The target is a MaoC-like domain-containing protein from Burkholderiales.

Target sequence: MAEKNLLHPGSIMRIRRGPVSTTQLVKYAGASGDFNRIHFDQPFALGAGLKGVIAHGMLTMGFAASCLSEAVGPQVFLKQISARFLSPVWVGDIVDVTATVTEMTATGEALVELEARVGDTSVLRGKATAVLVAASVSAEPQEA

Starting binder sequence: NLLEIKVTFPFPLSSKEKKKALKGFYLNLLSRQKKLKVTFIDKDGNKETFIFTKEEFEKFVNQ

Predicted complex (target, then binder):
Amino acid sequence: MAEKNLLHPGSIMRIRRGPVSTTQLVKYAGASGDFNRIHFDQPFALGAGLKGVIAHGMLTMGFAASCLSEAVGPQVFLKQISARFLSPVWVGDIVDVTATVTEMTATGEALVELEARVGDTSVLRGKATAVLVAASVSAEPQEA
Amino acid sequence: NLLEIKVTFPFPLSSKEKKKALKGFYLNLLSRQKKLKVTFIDKDGNKETFIFTKEEFEKFVNQ
Repeated sequence: MAEKNLLHPGSIMRIRRGPVSTTQLVKYAGASGDFNRIHFDQPFALGAGLKGVIAHGMLTMGFAASCLSEAVGPQVFLKQISARFLSPVWVGDIVDVTATVTEMTATGEALVELEARVGDTSVLRGKATAVLVAASVSAEPQEA
Repeated sequence: NLLEIKVTFPFPLSSKEKKKALKGFYLNLLSRQKKLKVTFIDKDGNKETFIFTKEEFEKFVNQ
């Protein structure tokens, strides 16, 4: 009922991703072209002092960005997203994303704060600007 | 439509690494956009901006 109109100040949207798998990271490496060995080569990652292979930072940003579309639906569009990567995400981790709407602008844009956590550890913080468009395919509105 | 992306990394990225990250952004941030404008920011505030279009992504995927 109210699910399509979650873009209000104070609204909190959450999704969960994972556990992050080695298959997921191999697929992401192939799609992105980012073949740094710490993302798929466990002996290499262990030899570099890591606890195991780690997720690409951009994969975690993708989890964070998808929170709005998962919670609100296809009418939400991002205009801007920013992110700061704070801590590694390891294979096996479960990533909880929280998106909090802090403000609606006069032009109908939602200002959203994003955080991704693994347990009590913040792994990403970011911000997004989103719009809710009632008919995303309506041919509106630019007068020109 | 344009999606603007800003990312801050704690270490420098080469131009090749940035371009690879652009493809990852497109794949992960929903391909409903026609363009991505991505600004990479280092710890000193230096910026480099790239435009990545849907046509460039489709060309890459269909090699």

None of these binders has been made or tested, and all structures and binding outcomes are computed predictions.

Problem. Binder K34 sits in a loop and makes no lasting contact with the target. Is K34Q predicted to undermine what the starting design already does well?

Solution. No, it keeps pace in the model. Glutamine also stays clear of the target, which probably explains why removing the charge matters little. Binder R32 loses a hydrogen bond to the backbone of target V76, at no evident cost. The starting design remains the current lead.

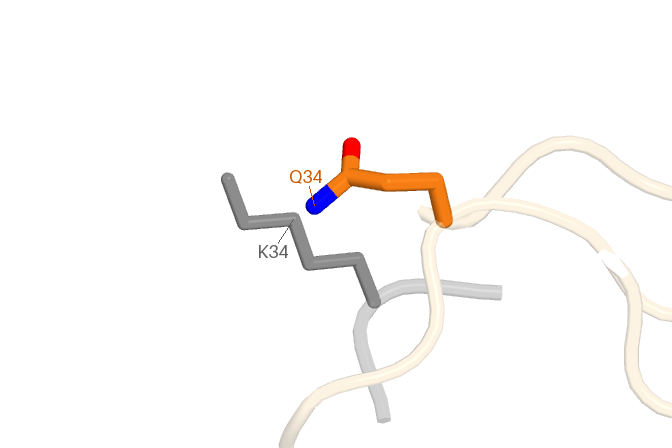
K34Q is shown with the old side chain in gray and the new one in orange; target residues, blue in these close-ups, are too distant to appear here. In every panel, a dashed line is a polar contact in that particular model; the text follows the consensus of the predictions, so the two can differ.

Problem. Binder F9, on the first strand, rests against target M58 and F85. Tell me whether F9Y affects predicted binding.

Solution. It seems to: predicted binding improves, and this variant becomes the current lead. Tyrosine keeps an aromatic ring against the same hydrophobic residues. Its hydroxyl finds no new partner and the binder loses contacts elsewhere, so the contacts do not explain the gain.

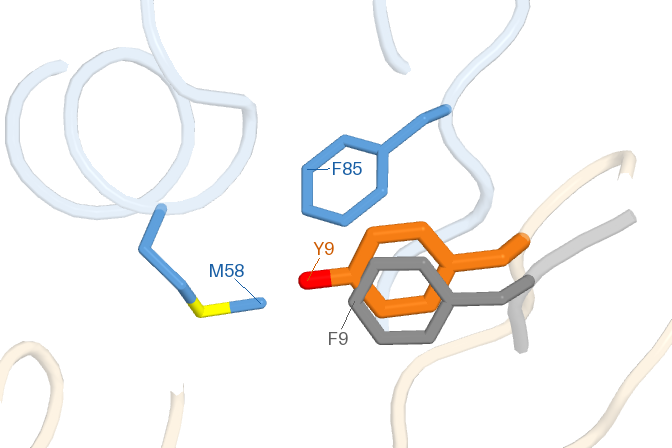
F9Y is shown with target M58 and F85.

Problem. Binder N1 is free of the target. On the first strand, T8 forms backbone hydrogen bonds with target A83 and F85 and leans on R84, while N28, in the binder's first helix, only grazes target M58, L59 and G62. Say what N1S, T8Y and N28I together do to the modelled interaction.

Solution. They tighten it in the model, and all three are carried forward. Binder S1 stays free, while Y8 keeps the backbone bonds and lies against target A83 as well as R84. Binder I28 settles against target Y28, M58 and G62, and binder Q33 gains a hydrogen bond to the backbone of target L78. Isoleucine plausibly suits this largely nonpolar surface better than asparagine, although no mutation can be credited alone.

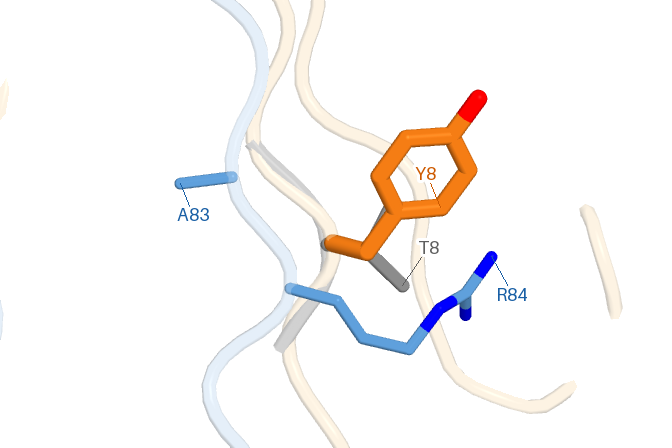
T8Y is shown with target A83 and R84.

Problem. In the binder's first helix, L27 contacts target A31 and S32, and L29 just reaches target M61, A65 and I81. Identify the impact of L27M and L29F on predicted binding strength.

Solution. Predicted binding strength increases, and this variant takes over as the current lead. Binder M27 extends to target Y28 while keeping A31 and S32, and F29 makes full contact with target M61, A65 and I81. The larger ring may fill hydrophobic space between the target's helix and strand that leucine left open. Flexible methionine may also help, and their contributions cannot be separated.

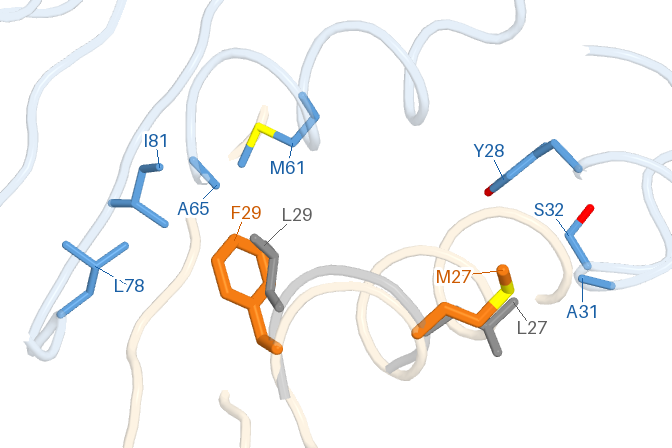
L29F and L27M are shown with target Y28, A31, S32, M61, A65, L78 and I81.

Problem. Binder F25, in the first helix, lies against target M58 and M61, and loop residue Q33 hydrogen-bonds to the backbone of target L78. Are F25L and Q33A predicted to undermine what the current lead does well?

Solution. No, they build on it in the model, and both are kept. Binder L25 still touches both methionines, and binder V7 now meets target M58. A33 gives up the hydrogen bond, so that bond appears dispensable. A smaller side chain at 25 may let the neighboring hydrophobic groups fit together better, but neither mutation is tried alone.

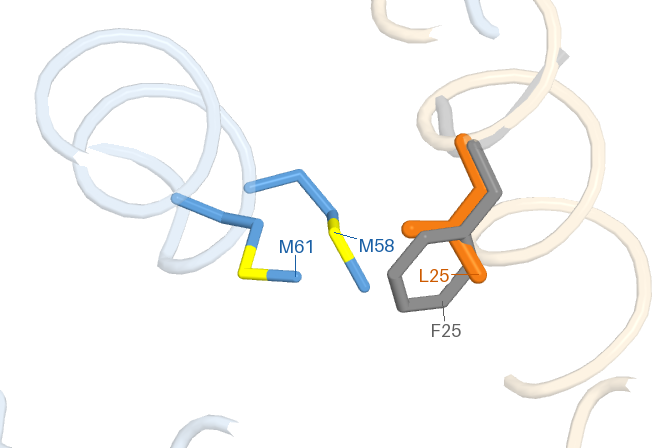
F25L is shown with target M58 and M61.

Problem. On the binder's first strand, V7 contacts target M58 and F85, and Y9 contacts F85. In its first helix, K20 lies along target loop residues G33 and D34. Tell me whether V7L, Y9F and K20S affect predicted binding.

Solution. They don't appear to, and the current lead stays. Binder L7 additionally reaches target M61 as binder L25 loses it, suggesting a mere trade of contacts. Binder F9 holds on to target F85, so the tyrosine hydroxyl seems unnecessary in this combination. Binder S20 stays beside target D34 and hydrogen-bonds to the backbone of target S32.

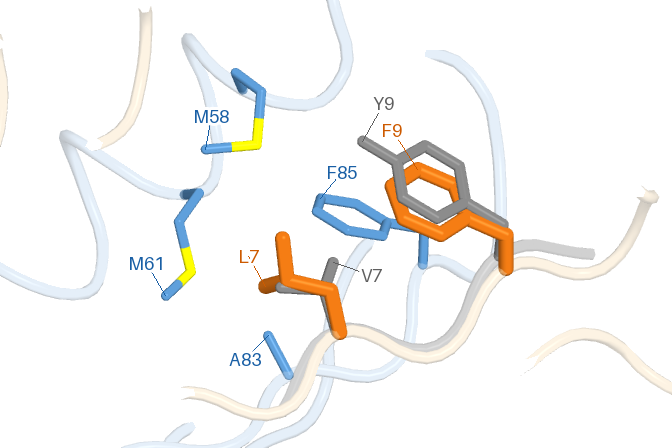
V7L and Y9F are shown with target M58, M61, A83 and F85.

Problem. Binder S1 has no stable partner on the target. P10, in the loop just past the binder's first strand, brushes target F85, and helix residue A21 brushes target M58. Say what S1W, P10K and A21M do to the modelled interaction.

Solution. They loosen it greatly in the model, and the variant is dropped. Binder W1 gains target F77 and V133, and M21 presses against target M58, but K10 makes no lasting contact. Target F85 loses both its backbone bond with binder Y8 and its contact with binder Y9, while binder R32 leaves target F77. Rigid proline may have held the end of the strand in place, although the other mutations could share the blame.

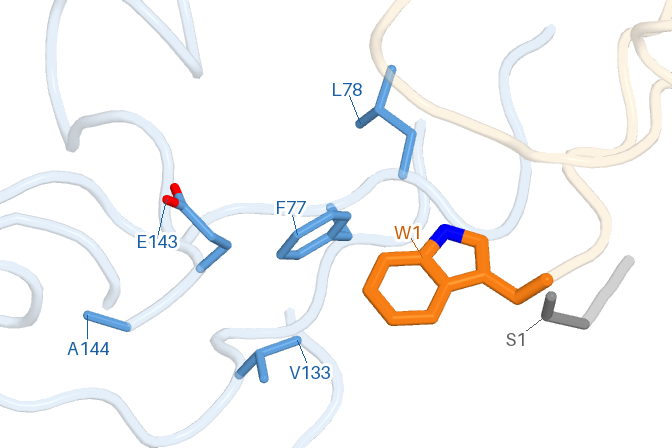
S1W is shown with target F77, L78, V133, E143 and A144.

Problem. Binder K23, in the first helix, rests against target S32, and binder K34 now skims target E143. Identify the impact of K23R and K34Q on predicted binding strength.

Solution. Predicted binding strength is essentially unaffected, so neither is adopted. Binder R23 keeps the contact with target S32, as one long, positively charged side chain replaces another. Q34 drifts clear of the target, suggesting that any attraction between the lysine and target E143 is worth little.

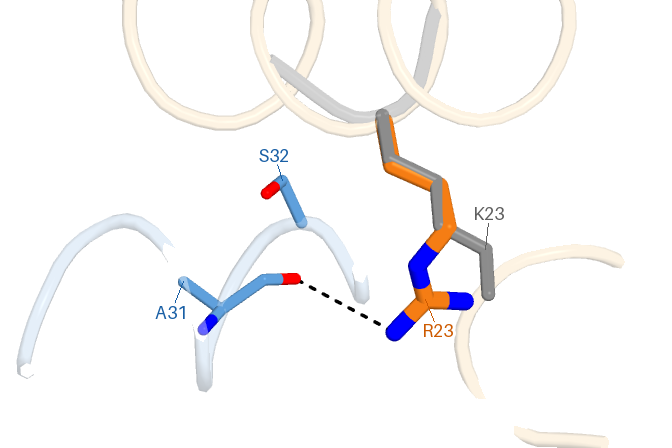
K23R is shown with target A31 and S32.

Problem. The current lead still has K23 against target S32. Is K23R alone predicted to undermine what it does well?

Solution. No, it keeps pace in the model, and the lysine stays. Arginine again meets target S32, while binder R32 trades its contact with target F77 for a hydrogen bond to target S69. Position 23 seems to accept either basic side chain.

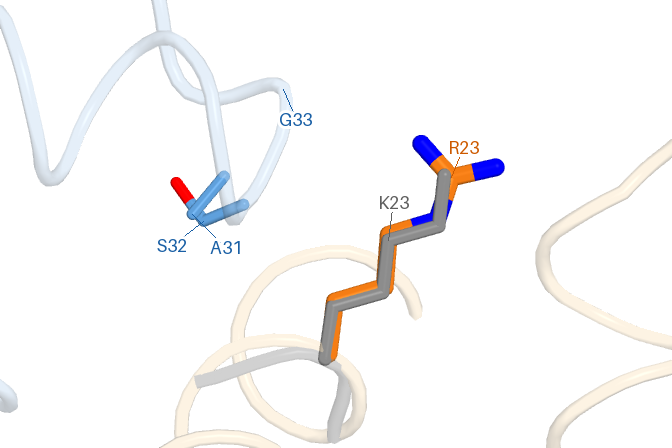
K23R is shown with target A31, S32 and G33.

Problem. Binder K20 contacts target G33 and D34, and binder loop residue R32 lies against target F77. Tell me whether K20S and R32K affect predicted binding.

Solution. They don't appear to, and the current lead is unchanged. Binder S20 again bonds to the backbone of target S32 and touches D34, while binder K32 only skims target S69 and F77. The new hydrogen bond may offset the lost contacts, or both positions may simply be tolerant.

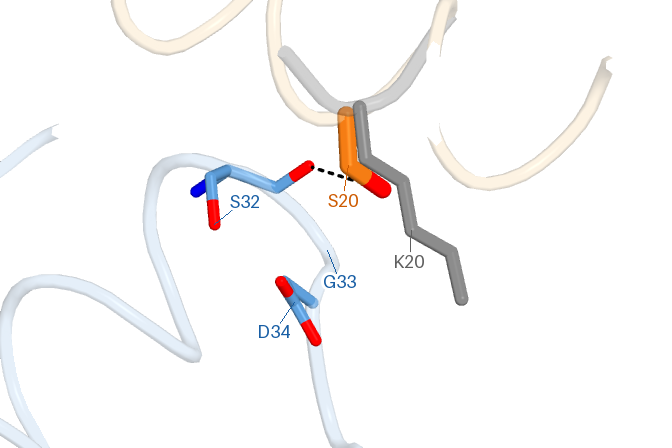
K20S is shown with target S32, G33 and D34.

Problem. Binder P10 lightly contacts target F85, and binder R32 rests on target F77. Say what P10I and R32Y do to the modelled interaction.

Solution. They loosen it greatly in the model, and both are discarded. Binder I10 has no lasting contact, and Y32 only grazes target F77. Once more, binder Y8 loses its backbone bond to target F85 and binder Y9 loses its contact there. The same damage accompanies both a charged and a hydrophobic replacement for P10, which points to proline's backbone constraint, though neither replacement is tried alone.

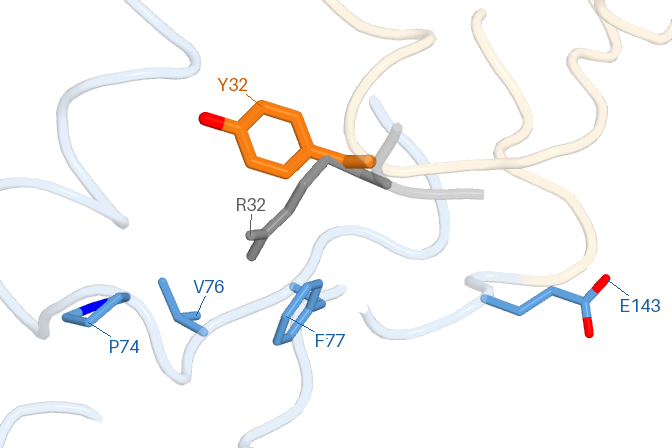
R32Y is shown with target P74, V76, F77 and E143.

Problem. Binder S31 and A33 lie in the loop after the first helix, and neither steadily engages the target. Identify the impact of S31N and A33K on predicted binding strength.

Solution. Predicted binding strength is about the same, and the current lead stands. Binder N31 remains free, and K33 makes only glancing contact with target L78. These side chains probably face mostly solvent, where polar groups are easily accommodated.

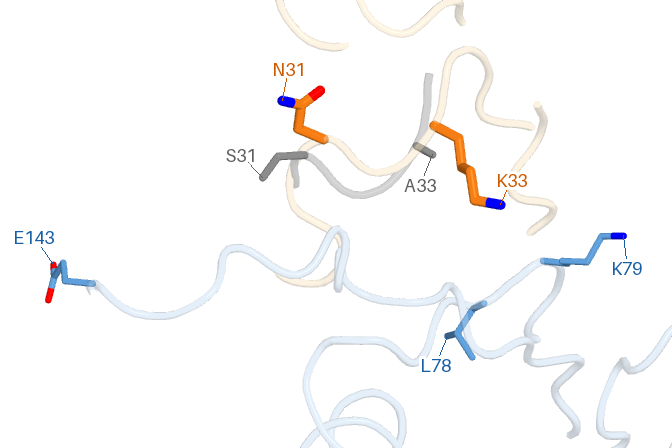
A33K and S31N are shown with target L78, K79 and E143.

Problem. Binder L2, on the first strand, makes faint contact with target K79, while binder A33 has no lasting contact. Are L2I and A33G predicted to undermine what the current lead does well?

Solution. No, the variant keeps pace in the model without displacing it. Binder I2 has the same faint contact, and G33 stays off the target. Both positions seem too peripheral for these small changes to register.

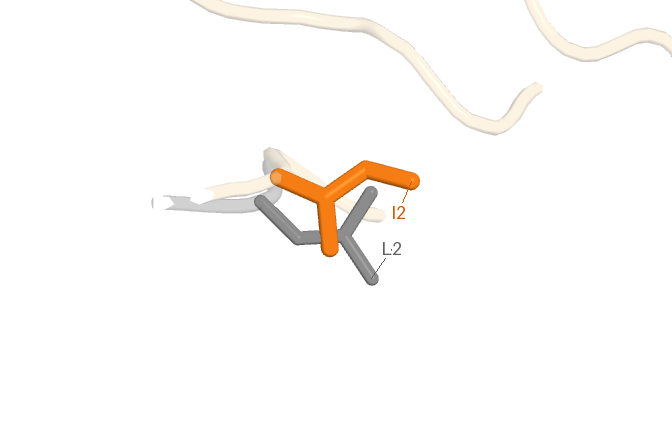
L2I is shown, with no target residue near enough to draw.

Problem. Binder E17 sits in the first helix without a stable target contact. Tell me whether E17M affects predicted binding.

Solution. It doesn't appear to, so the glutamate stays. Methionine finds no partner either, and a hydrophobic side chain presumably offers little when it has no target surface to cover.

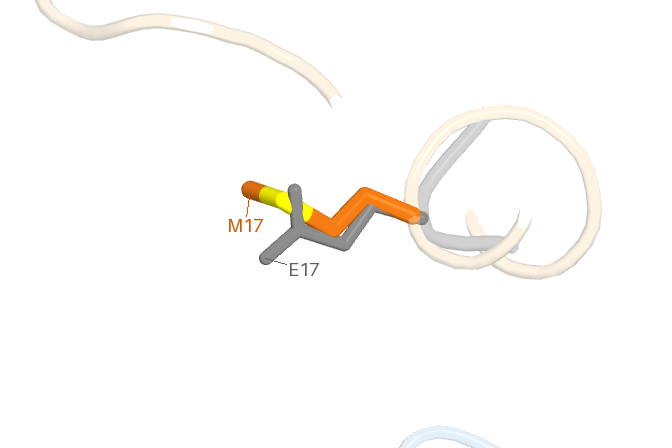
E17M is shown, with no target residue close enough to appear.

Problem. On the binder's first strand, L3 nestles against target L78, K79 and Q80, and Y9 against target F85. Helix residue A21 just reaches target M58. Say what L3Y, Y9Q and A21I do to the modelled interaction.

Solution. They loosen it greatly in the model, and the variant is set aside. The binder can no longer be placed reliably on the target, so no new contacts can be read. Changing both ends of the strand, with added bulk at 3 and no aromatic ring at 9, may disrupt its pairing. The branched side chain at 21 could also contribute.

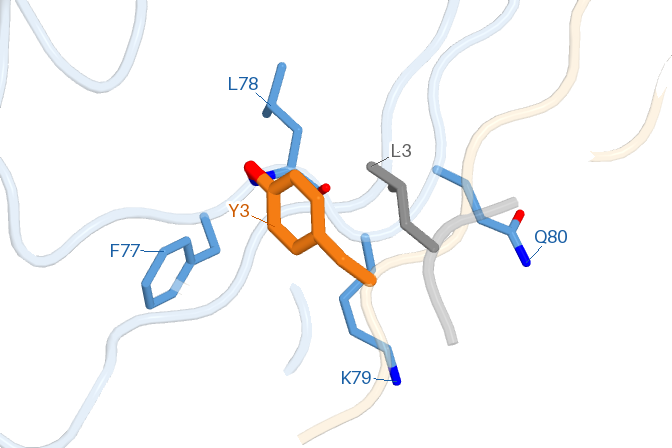
L3Y is shown with target F77, L78, K79 and Q80.

Problem. Binder L3 contacts target L78, K79 and Q80. Along the same strand, K6 forms backbone hydrogen bonds with target I81 and A83 and touches S82. Identify the impact of L3H and K6R on predicted binding strength.

Solution. Predicted binding strength decreases, and the current lead is retained. Binder R6 preserves the lysine's contacts. H3 touches target F77 and hydrogen-bonds to the backbone of L78, but gives up leucine's snug fit along the target strand. That loss is the likelier cause, although the mutations are not separated.

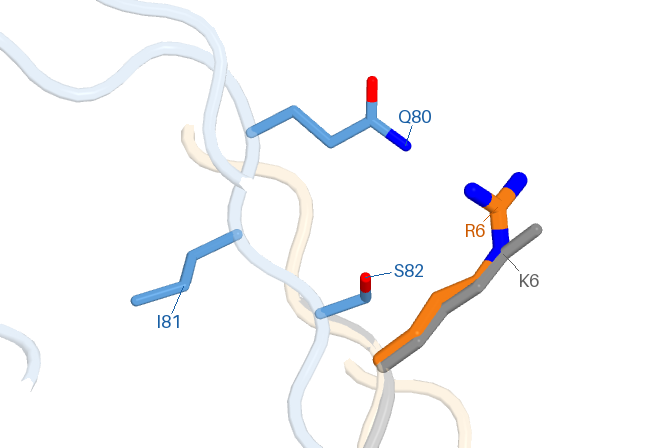
K6R is shown with target Q80, I81 and S82.

The best design overall carries N1S, T8Y, F9Y, F25L, L27M, N28I, L29F and Q33A. It is predicted to bind far better than the starting design, with a confidently modelled interface.

Final binder sequence: SLLEIKVYYPFPLSSKEKKKALKGLYMIFLSRAKKLKVTFIDKDGNKETFIFTKEEFEKFVNQ

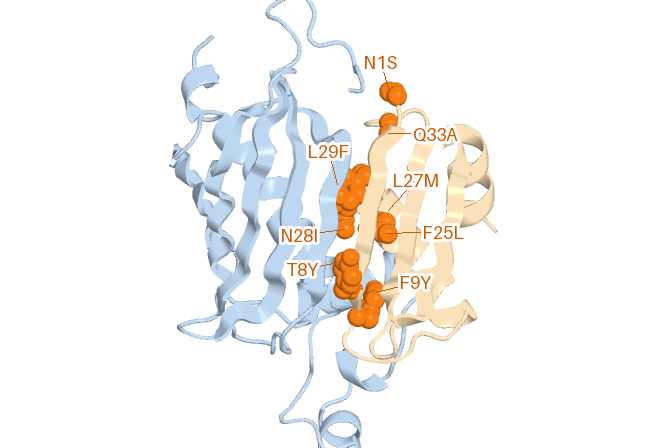
The final complex shows the target in pale blue and the binder in pale orange, with orange spheres marking side chains that differ from the start.

For this target, the predictions favor a binder strand that pairs with the target's own, with backbone hydrogen bonds from binder positions 4, 6 and 8 to target K79, I81, A83 and F85. Along that strand they favor leucine at 3, isoleucine at 5 against target I81, valine or leucine at 7, tyrosine at 8 over target R84, and an aromatic ring at 9 against target F85, followed by proline at 10.

Beside the strand, they favor a helix that covers the hydrophobic patch of target M58, M61, G62, A65 and I81, using leucine at 25, isoleucine at 28 and phenylalanine at 29. Methionine at 27 meets target A31. Most of these preferences come from mutations made in combination. Binder positions 20 and 23 tolerate the polar alternatives tried, and the substitutions at 2, 17, 31 and 34 bring no predicted benefit.

The predictions argue against replacing P10, putting histidine or tyrosine at 3, or removing the ring at 9, although each was tried only alongside other mutations. Extra contacts at the margins do not appear to make up for losing the strand's hold on target F85.